The target was the large ribosomal subunit protein uL24 from Lachnospira eligens.

Target sequence: MSAVRIKKGDTVKVIAGKDKGKEGKVLSVNAKNHTALVEGVNMVTKHAKPSAANQQGGILHQEAPIDISNIAYSLKGKETKIGYDFKDGKKVRVAKATGEVID

Starting nanobody (VHH), numbered sequentially along the chain: QVQLQESGGGLVQPGGSLRLSCAASGSDFSLMILGWYRQAPGKQRELVAAINRYGGTAYADSVKGRFTISRDNAKNTVYLQMNSLKPEDTAVYYCTADDPLEQEDYWGQGTQVTVSS

All structures and binding effects described here were computed, and none was measured.

## Mutant 1: S30Y

The swap S30Y was made in the binder's CDR1, where serine had no stable contact with the target. The predicted effect was negative, and the mutant could not be placed reliably on the target. With no serine contact to lose, the cause was unclear, although the bulky ring may have disturbed the loop.

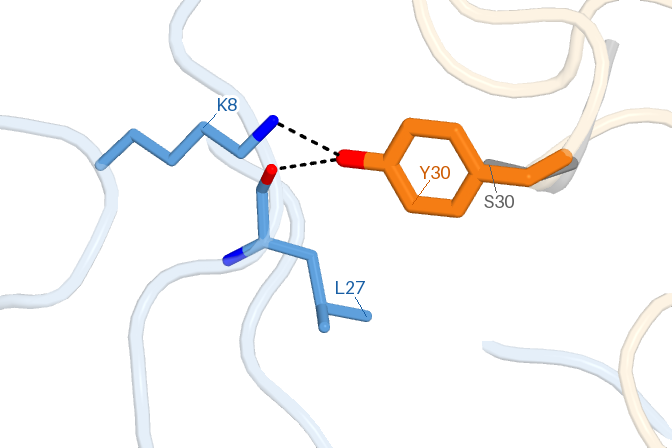
The S30Y swap near target K8 and L27, with the old side chain in gray, the new one in orange and target residues in blue. In every panel, a dashed line is a polar contact in that particular model; the description keeps to bonds found in a majority of the models.

## Mutant 2: N52T

In CDR2, N52T replaced an asparagine that rested against target L60 and hydrogen-bonded to the backbone of target H61. This had a strongly negative predicted effect. No trustworthy binding geometry emerged. Threonine branches close to the main chain, and its hydroxyl probably could not reach as far as the amide had.

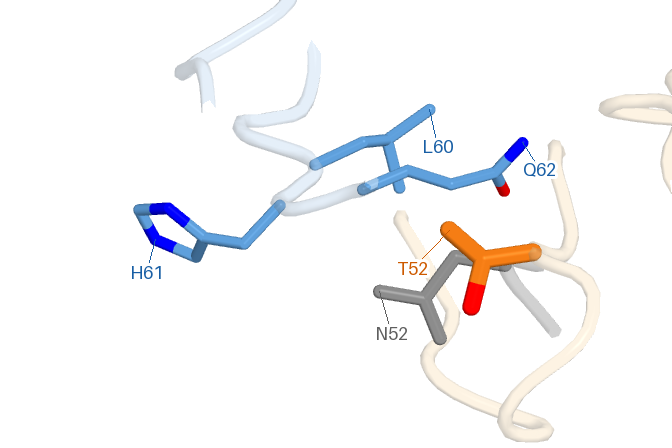
The N52T swap beside target L60, H61 and Q62.

## Mutant 3: A58Q

A58Q lengthened a CDR2 side chain that lay against target G58 and L60. The effect was predicted to be negative, and the modelled arrangement of the complex was uncertain. A long, polar glutamine may have been a poor match for a close approach to a glycine and a leucine.

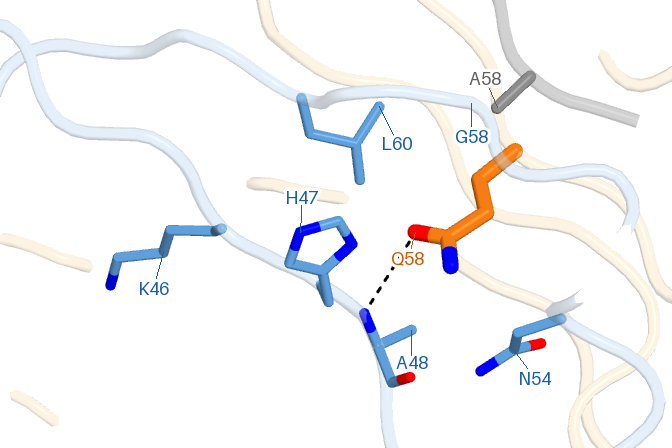
The A58Q swap with target K46, H47, A48, N54, G58 and L60.

## Mutant 4: P100L

The CDR3 proline replaced in P100L contacted target L37 and Q62. The predicted effect was neutral. Leucine kept Q62 but exchanged L37 for target K46. Binder L31 and R53 gained backbone hydrogen bonds to Q62, and R53 also leaned against it. Meanwhile, binder D98 lost its backbone bond to Q62, binder I33 left target L60, and binder D28 lost its salt bridge to target K8. Gains and losses apparently cancelled, and proline was retained.

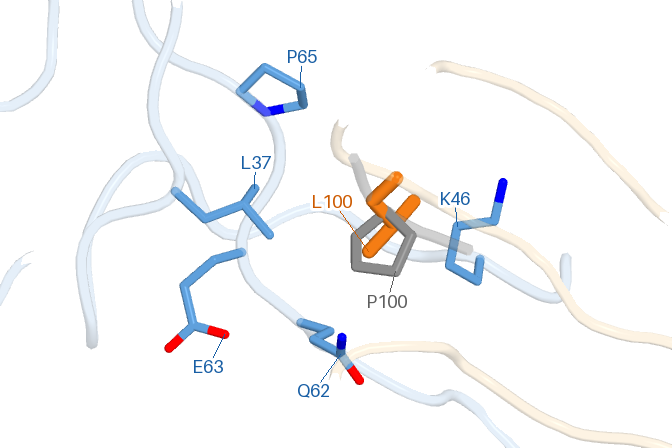
The P100L swap among target L37, K46, Q62, E63 and P65.

## Mutant 5: A58T

A58T returned to the alanine facing target G58 and L60. Once more the predicted effect was negative, with no dependable placement of the binder. Since threonine is much shorter than glutamine, length alone seemed an unlikely explanation. Both swaps added polar bulk where a methyl group had met the target leucine.

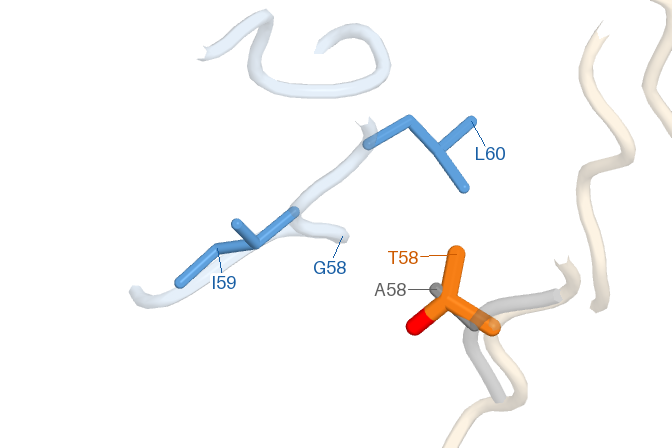
The A58T swap next to target G58, I59 and L60.

## Mutant 6: D98Q

In CDR3, D98Q removed an aspartate that formed salt bridges with target K46 and K49 and a backbone hydrogen bond with target Q62. A negative effect was predicted, and the binding mode was left unresolved. Glutamine can form hydrogen bonds but carries no charge, so the loss of attraction to the lysines was the likely cause.

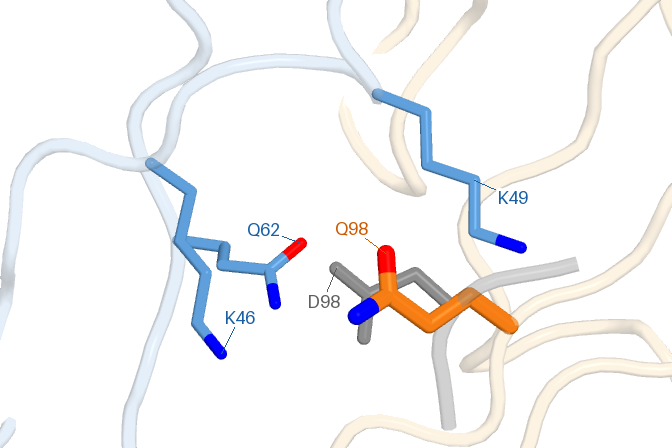
The D98Q swap facing target K46, K49 and Q62.

## Mutant 7: D98V

D98V put valine in place of the same aspartate, the partner of target K46, K49 and Q62. Its predicted effect was also negative, and the model gave no convincing complex. Polar and hydrophobic replacements had now fared alike, which pointed to the missing negative charge.

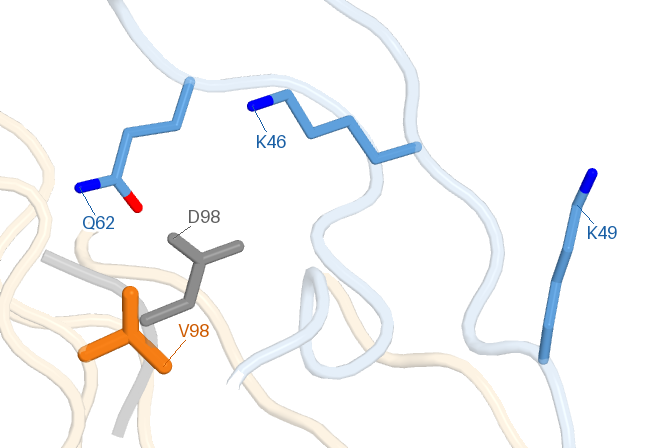
The D98V swap with target K46, K49 and Q62.

## Mutant 8: L101I

L101I changed the branching of a CDR3 leucine that sat against target N30 and L37. The predicted effect was negligible. Isoleucine kept both contacts and reached target S28, while binder D105 lost its packing and salt bridge with target K49. The two isomers seemed to cover this surface about equally well, and the parent sequence stood.

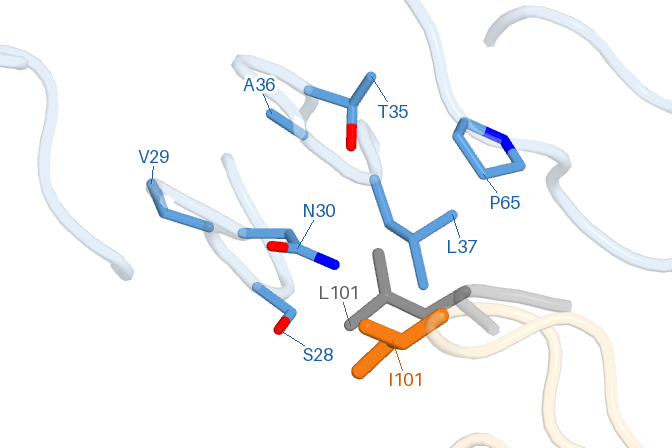
The L101I swap near target S28, V29, N30, T35, A36, L37 and P65.

## Mutant 9: M32F

The CDR1 methionine altered in M32F only grazed target Q62. For this mutant the predicted effect was negative. Phenylalanine was just as marginal a contact. Binder D98 lost its backbone hydrogen bond to Q62, binder L31 gained one, and binder L101 reached target A36. These shifts did not clearly explain the outcome, though the rigid ring may have unsettled the loops.

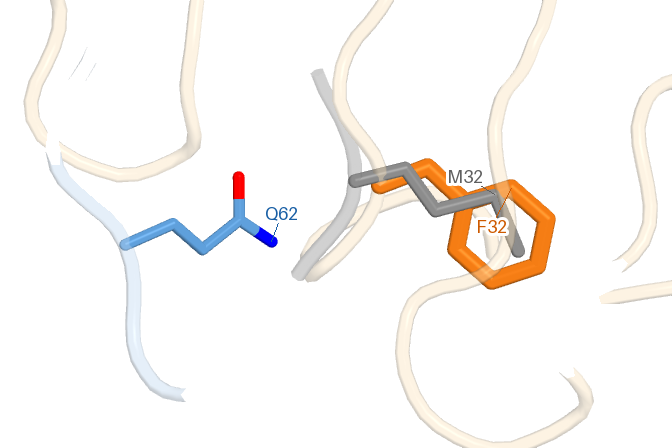
The M32F swap near target Q62.

## Mutant 10: N52D

N52D placed an acid at the CDR2 position that contacted target L60 and the backbone of target H61. The predicted effect was positive, and this mutant became the parent sequence. Aspartate preserved both interactions, and a new hydrogen bond joined the backbones of binder Y59 and target G57. Unlike threonine, aspartate has nearly the shape of asparagine, and its charged carboxylate may have accepted the bond from H61 more strongly.

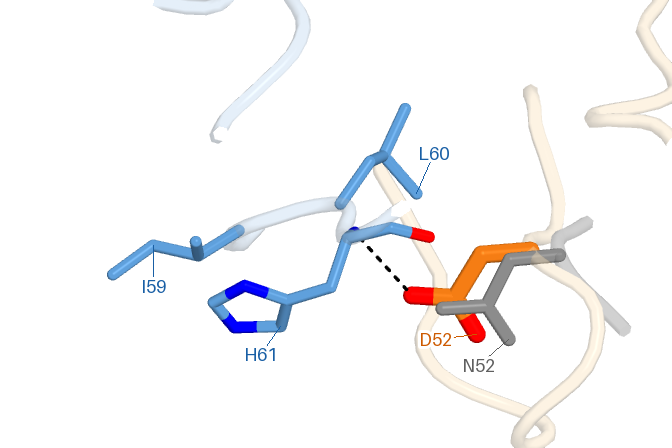
The N52D swap beside target I59, L60 and H61.

## Mutant 11: L101D

In the new parent sequence, the leucine replaced by L101D lay across target S28, V29, N30 and L37. No appreciable effect was predicted. Aspartate stayed against L37 and hydrogen-bonded to S28, but gave up V29 and N30, and the bond from binder Y59 to target G57 disappeared. This partly polar patch appeared to accept a hydrogen bond in exchange for some packing. The swap was not carried forward.

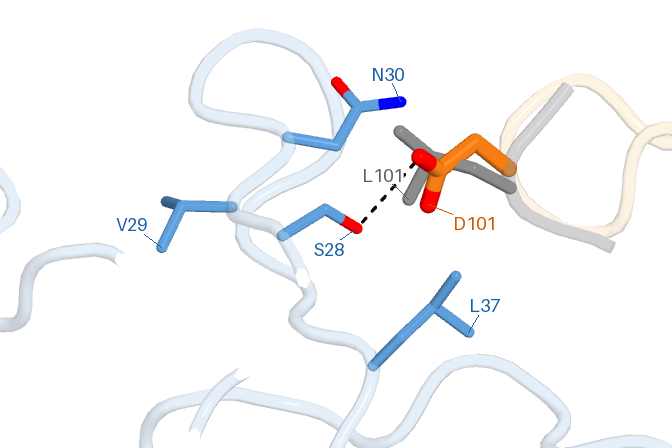
The L101D swap with target S28, V29, N30 and L37.

## Mutant 12: D98E

D98E extended the CDR3 acid, which in this parent sequence formed a salt bridge with target K46 and a backbone hydrogen bond with target Q62. The predicted effect was neutral, so aspartate stayed. Glutamate reproduced both interactions. Set beside the similarly sized but uncharged glutamine, it suggested that charge mattered more here than length.

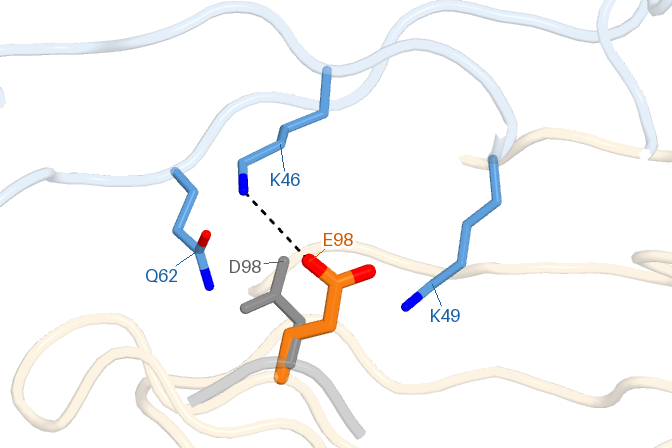
The D98E swap facing target K46, K49 and Q62.

## Mutant 13: T57E

In CDR2, T57E replaced a threonine that only skimmed the target from G57 to L60. The swap had essentially no predicted effect and was left out. Glutamate brushed the same stretch, apart from I59, and formed no salt bridge, probably because those residues offered no positive partner.

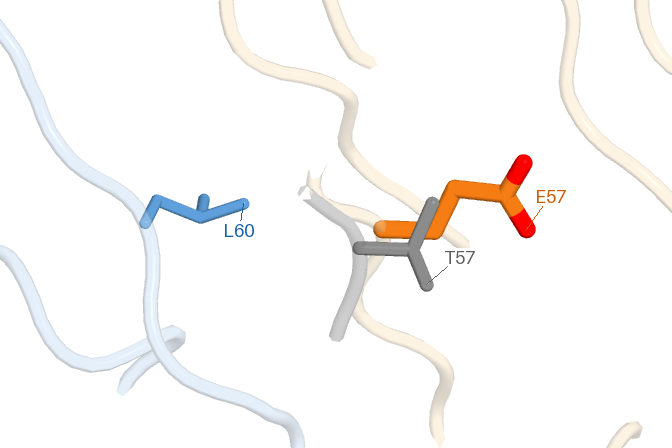
The T57E swap near target L60.

## Mutant 14: R53K

R53K exchanged a CDR2 arginine that rested on target L27 and formed salt bridges with target E39 and E63. The predicted effect was neither positive nor negative. Lysine kept the bridge to E39, merely lay against E63 and left L27, while binder Y59 lost its bond to target G57. A positive charge paired with E39 may have been sufficient. Arginine remained in the parent sequence.

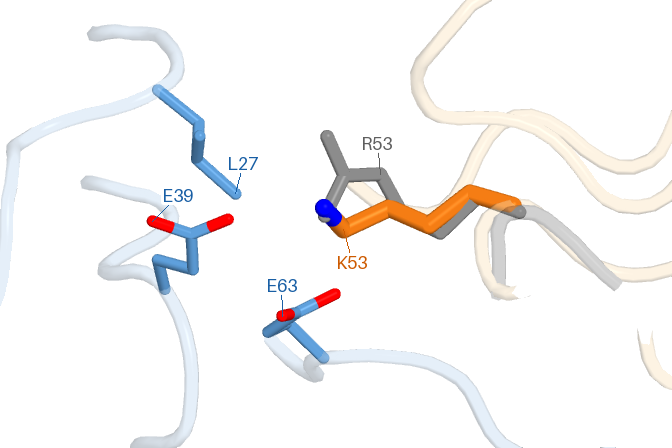
The R53K swap with target L27, E39 and E63.

## Mutant 15: A58P

A58P introduced proline at the CDR2 alanine, which now contacted target G57 and L60. The effect was predicted to be neutral, and alanine was kept. Proline added target A48 and G58 to those contacts, and binder A50 reached L60, but the bond between binder Y59 and target G57 was lost. Although tested in a later parent sequence than glutamine and threonine, proline suggested that the site tolerated extra bulk if it was compact and nonpolar.

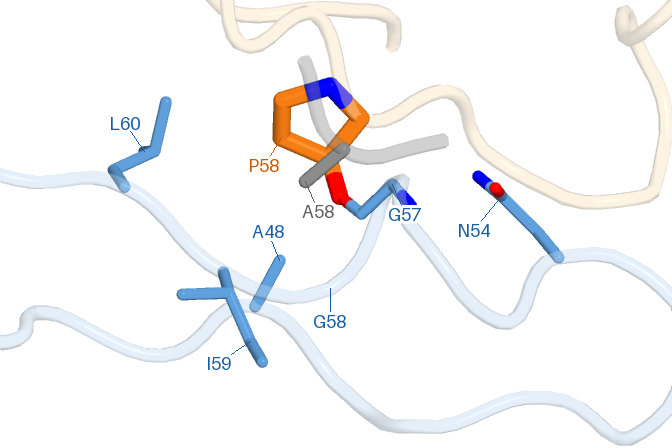
The A58P swap among target A48, N54, G57, G58, I59 and L60.

## Mutant 16: Q103N

Q103N shortened a CDR3 glutamine that made only glancing contact with target P65. The predicted effect was negligible, and the parent sequence was unchanged. Asparagine had no lasting contact with the target, which suggested that the original one had contributed little.

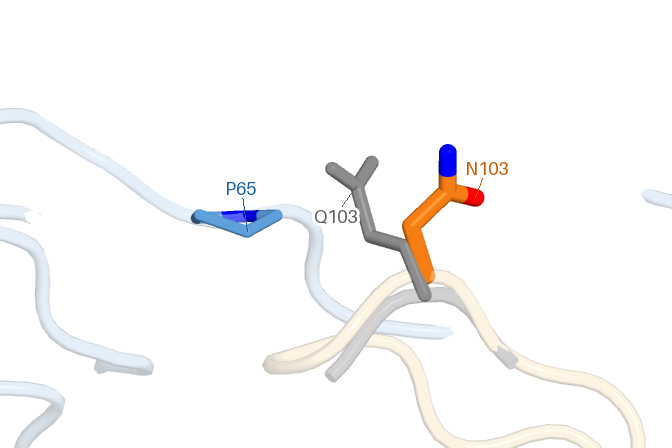
The Q103N swap near target P65.

## Mutant 17: L31Y

In CDR1, L31Y replaced a leucine whose only partner was target L27. A positive effect was predicted, and the swap joined N52D in the parent sequence. Tyrosine retained L27 and extended to target S28 and L37. Binder L101 gained contacts with target T35 and P65, although binder R53 lost its salt bridge to target E63. The broad aromatic ring probably covered the hydrophobic face of these target strands more fully than leucine had.

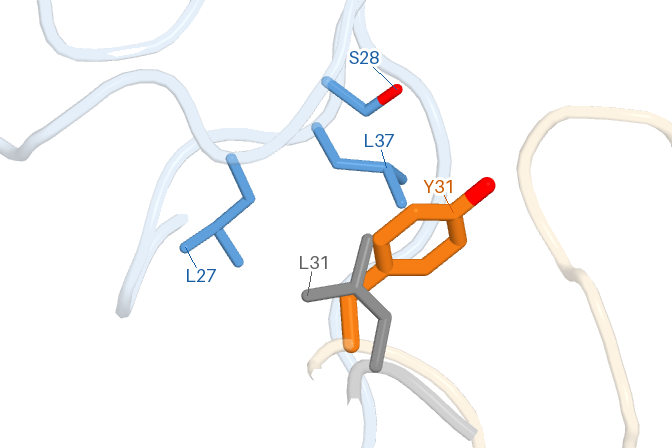
The L31Y swap against target L27, S28 and L37.

## Mutant 18: T57I

T57I put a hydrophobic side chain at the CDR2 position that lightly touched target residues G57 to L60. Its predicted effect was neutral, and it was not adopted. Isoleucine made only slight contact with target G58, I59 and L60. As neither an acid nor a hydrophobe had mattered, this side chain probably lay at the rim of the interface.

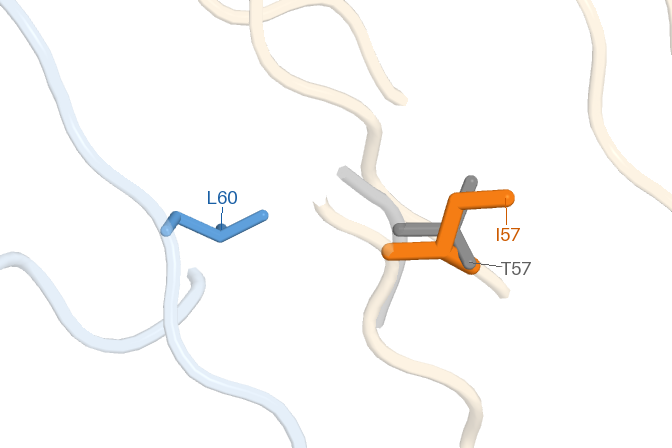
The T57I swap near target L60.

## Mutant 19: Y59T

Y59T removed the ring from a CDR2 residue whose backbone hydrogen-bonded to that of target G57. No meaningful effect was predicted, and tyrosine was retained. Threonine made the same bond, as was reasonable for an interaction that used only main-chain atoms.

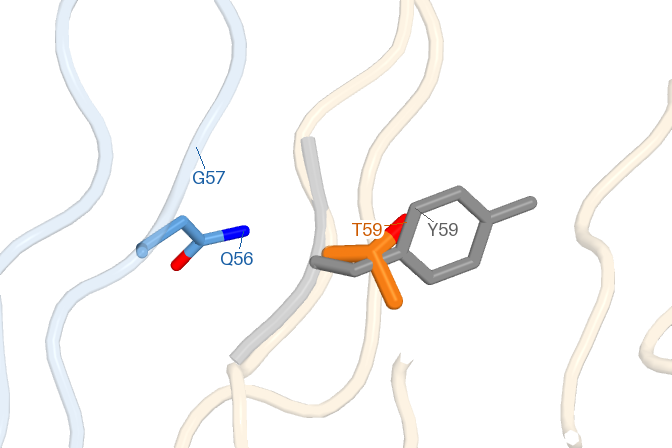
The Y59T swap beside target Q56 and G57.

## The final design and the target's preferences

The best design carried N52D and L31Y. Relative to the starting nanobody, their combined predicted effect was strongly positive, and the interface was modelled with confidence.

Final sequence: QVQLQESGGGLVQPGGSLRLSCAASGSDFSYMILGWYRQAPGKQRELVAAIDRYGGTAYADSVKGRFTISRDNAKNTVYLQMNSLKPEDTAVYYCTADDPLEQEDYWGQGTQVTVSS

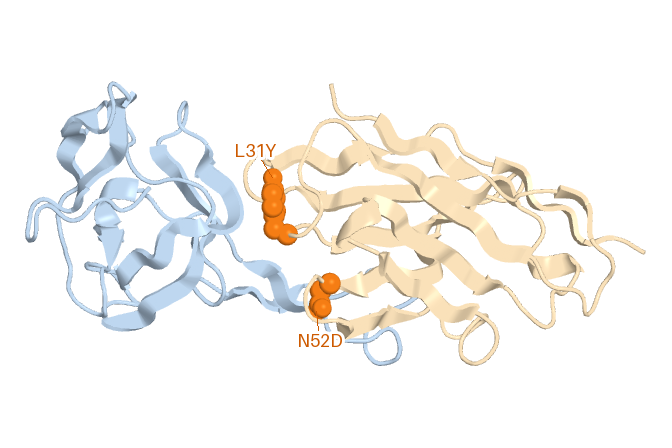
The whole final complex, with the target in pale blue, the binder in pale orange and the side chains that differ from the start as orange spheres.

The predictions favored an aspartate at binder position 52, against target L60 and the H61 backbone, and an acid of either length at position 98, facing target K46. At position 31 they favored tyrosine over leucine for covering target L27, S28 and L37. Position 58 suited a compact, nonpolar residue beside target L60, and either arginine or lysine served at position 53, opposite target E39.

Binder I33, L47 and Y54 supplied further packing, while D28 paired with target K8 and E102 with target N30, but none of these positions was varied. Binder positions 100 and 101 lay in the interface yet tolerated the swaps tried, as did the side chains at 57, 59 and 103. The predictions argued against threonine at 52, an uncharged residue at 98, polar bulk at 58, and the aromatic rings tried at 30 and 32.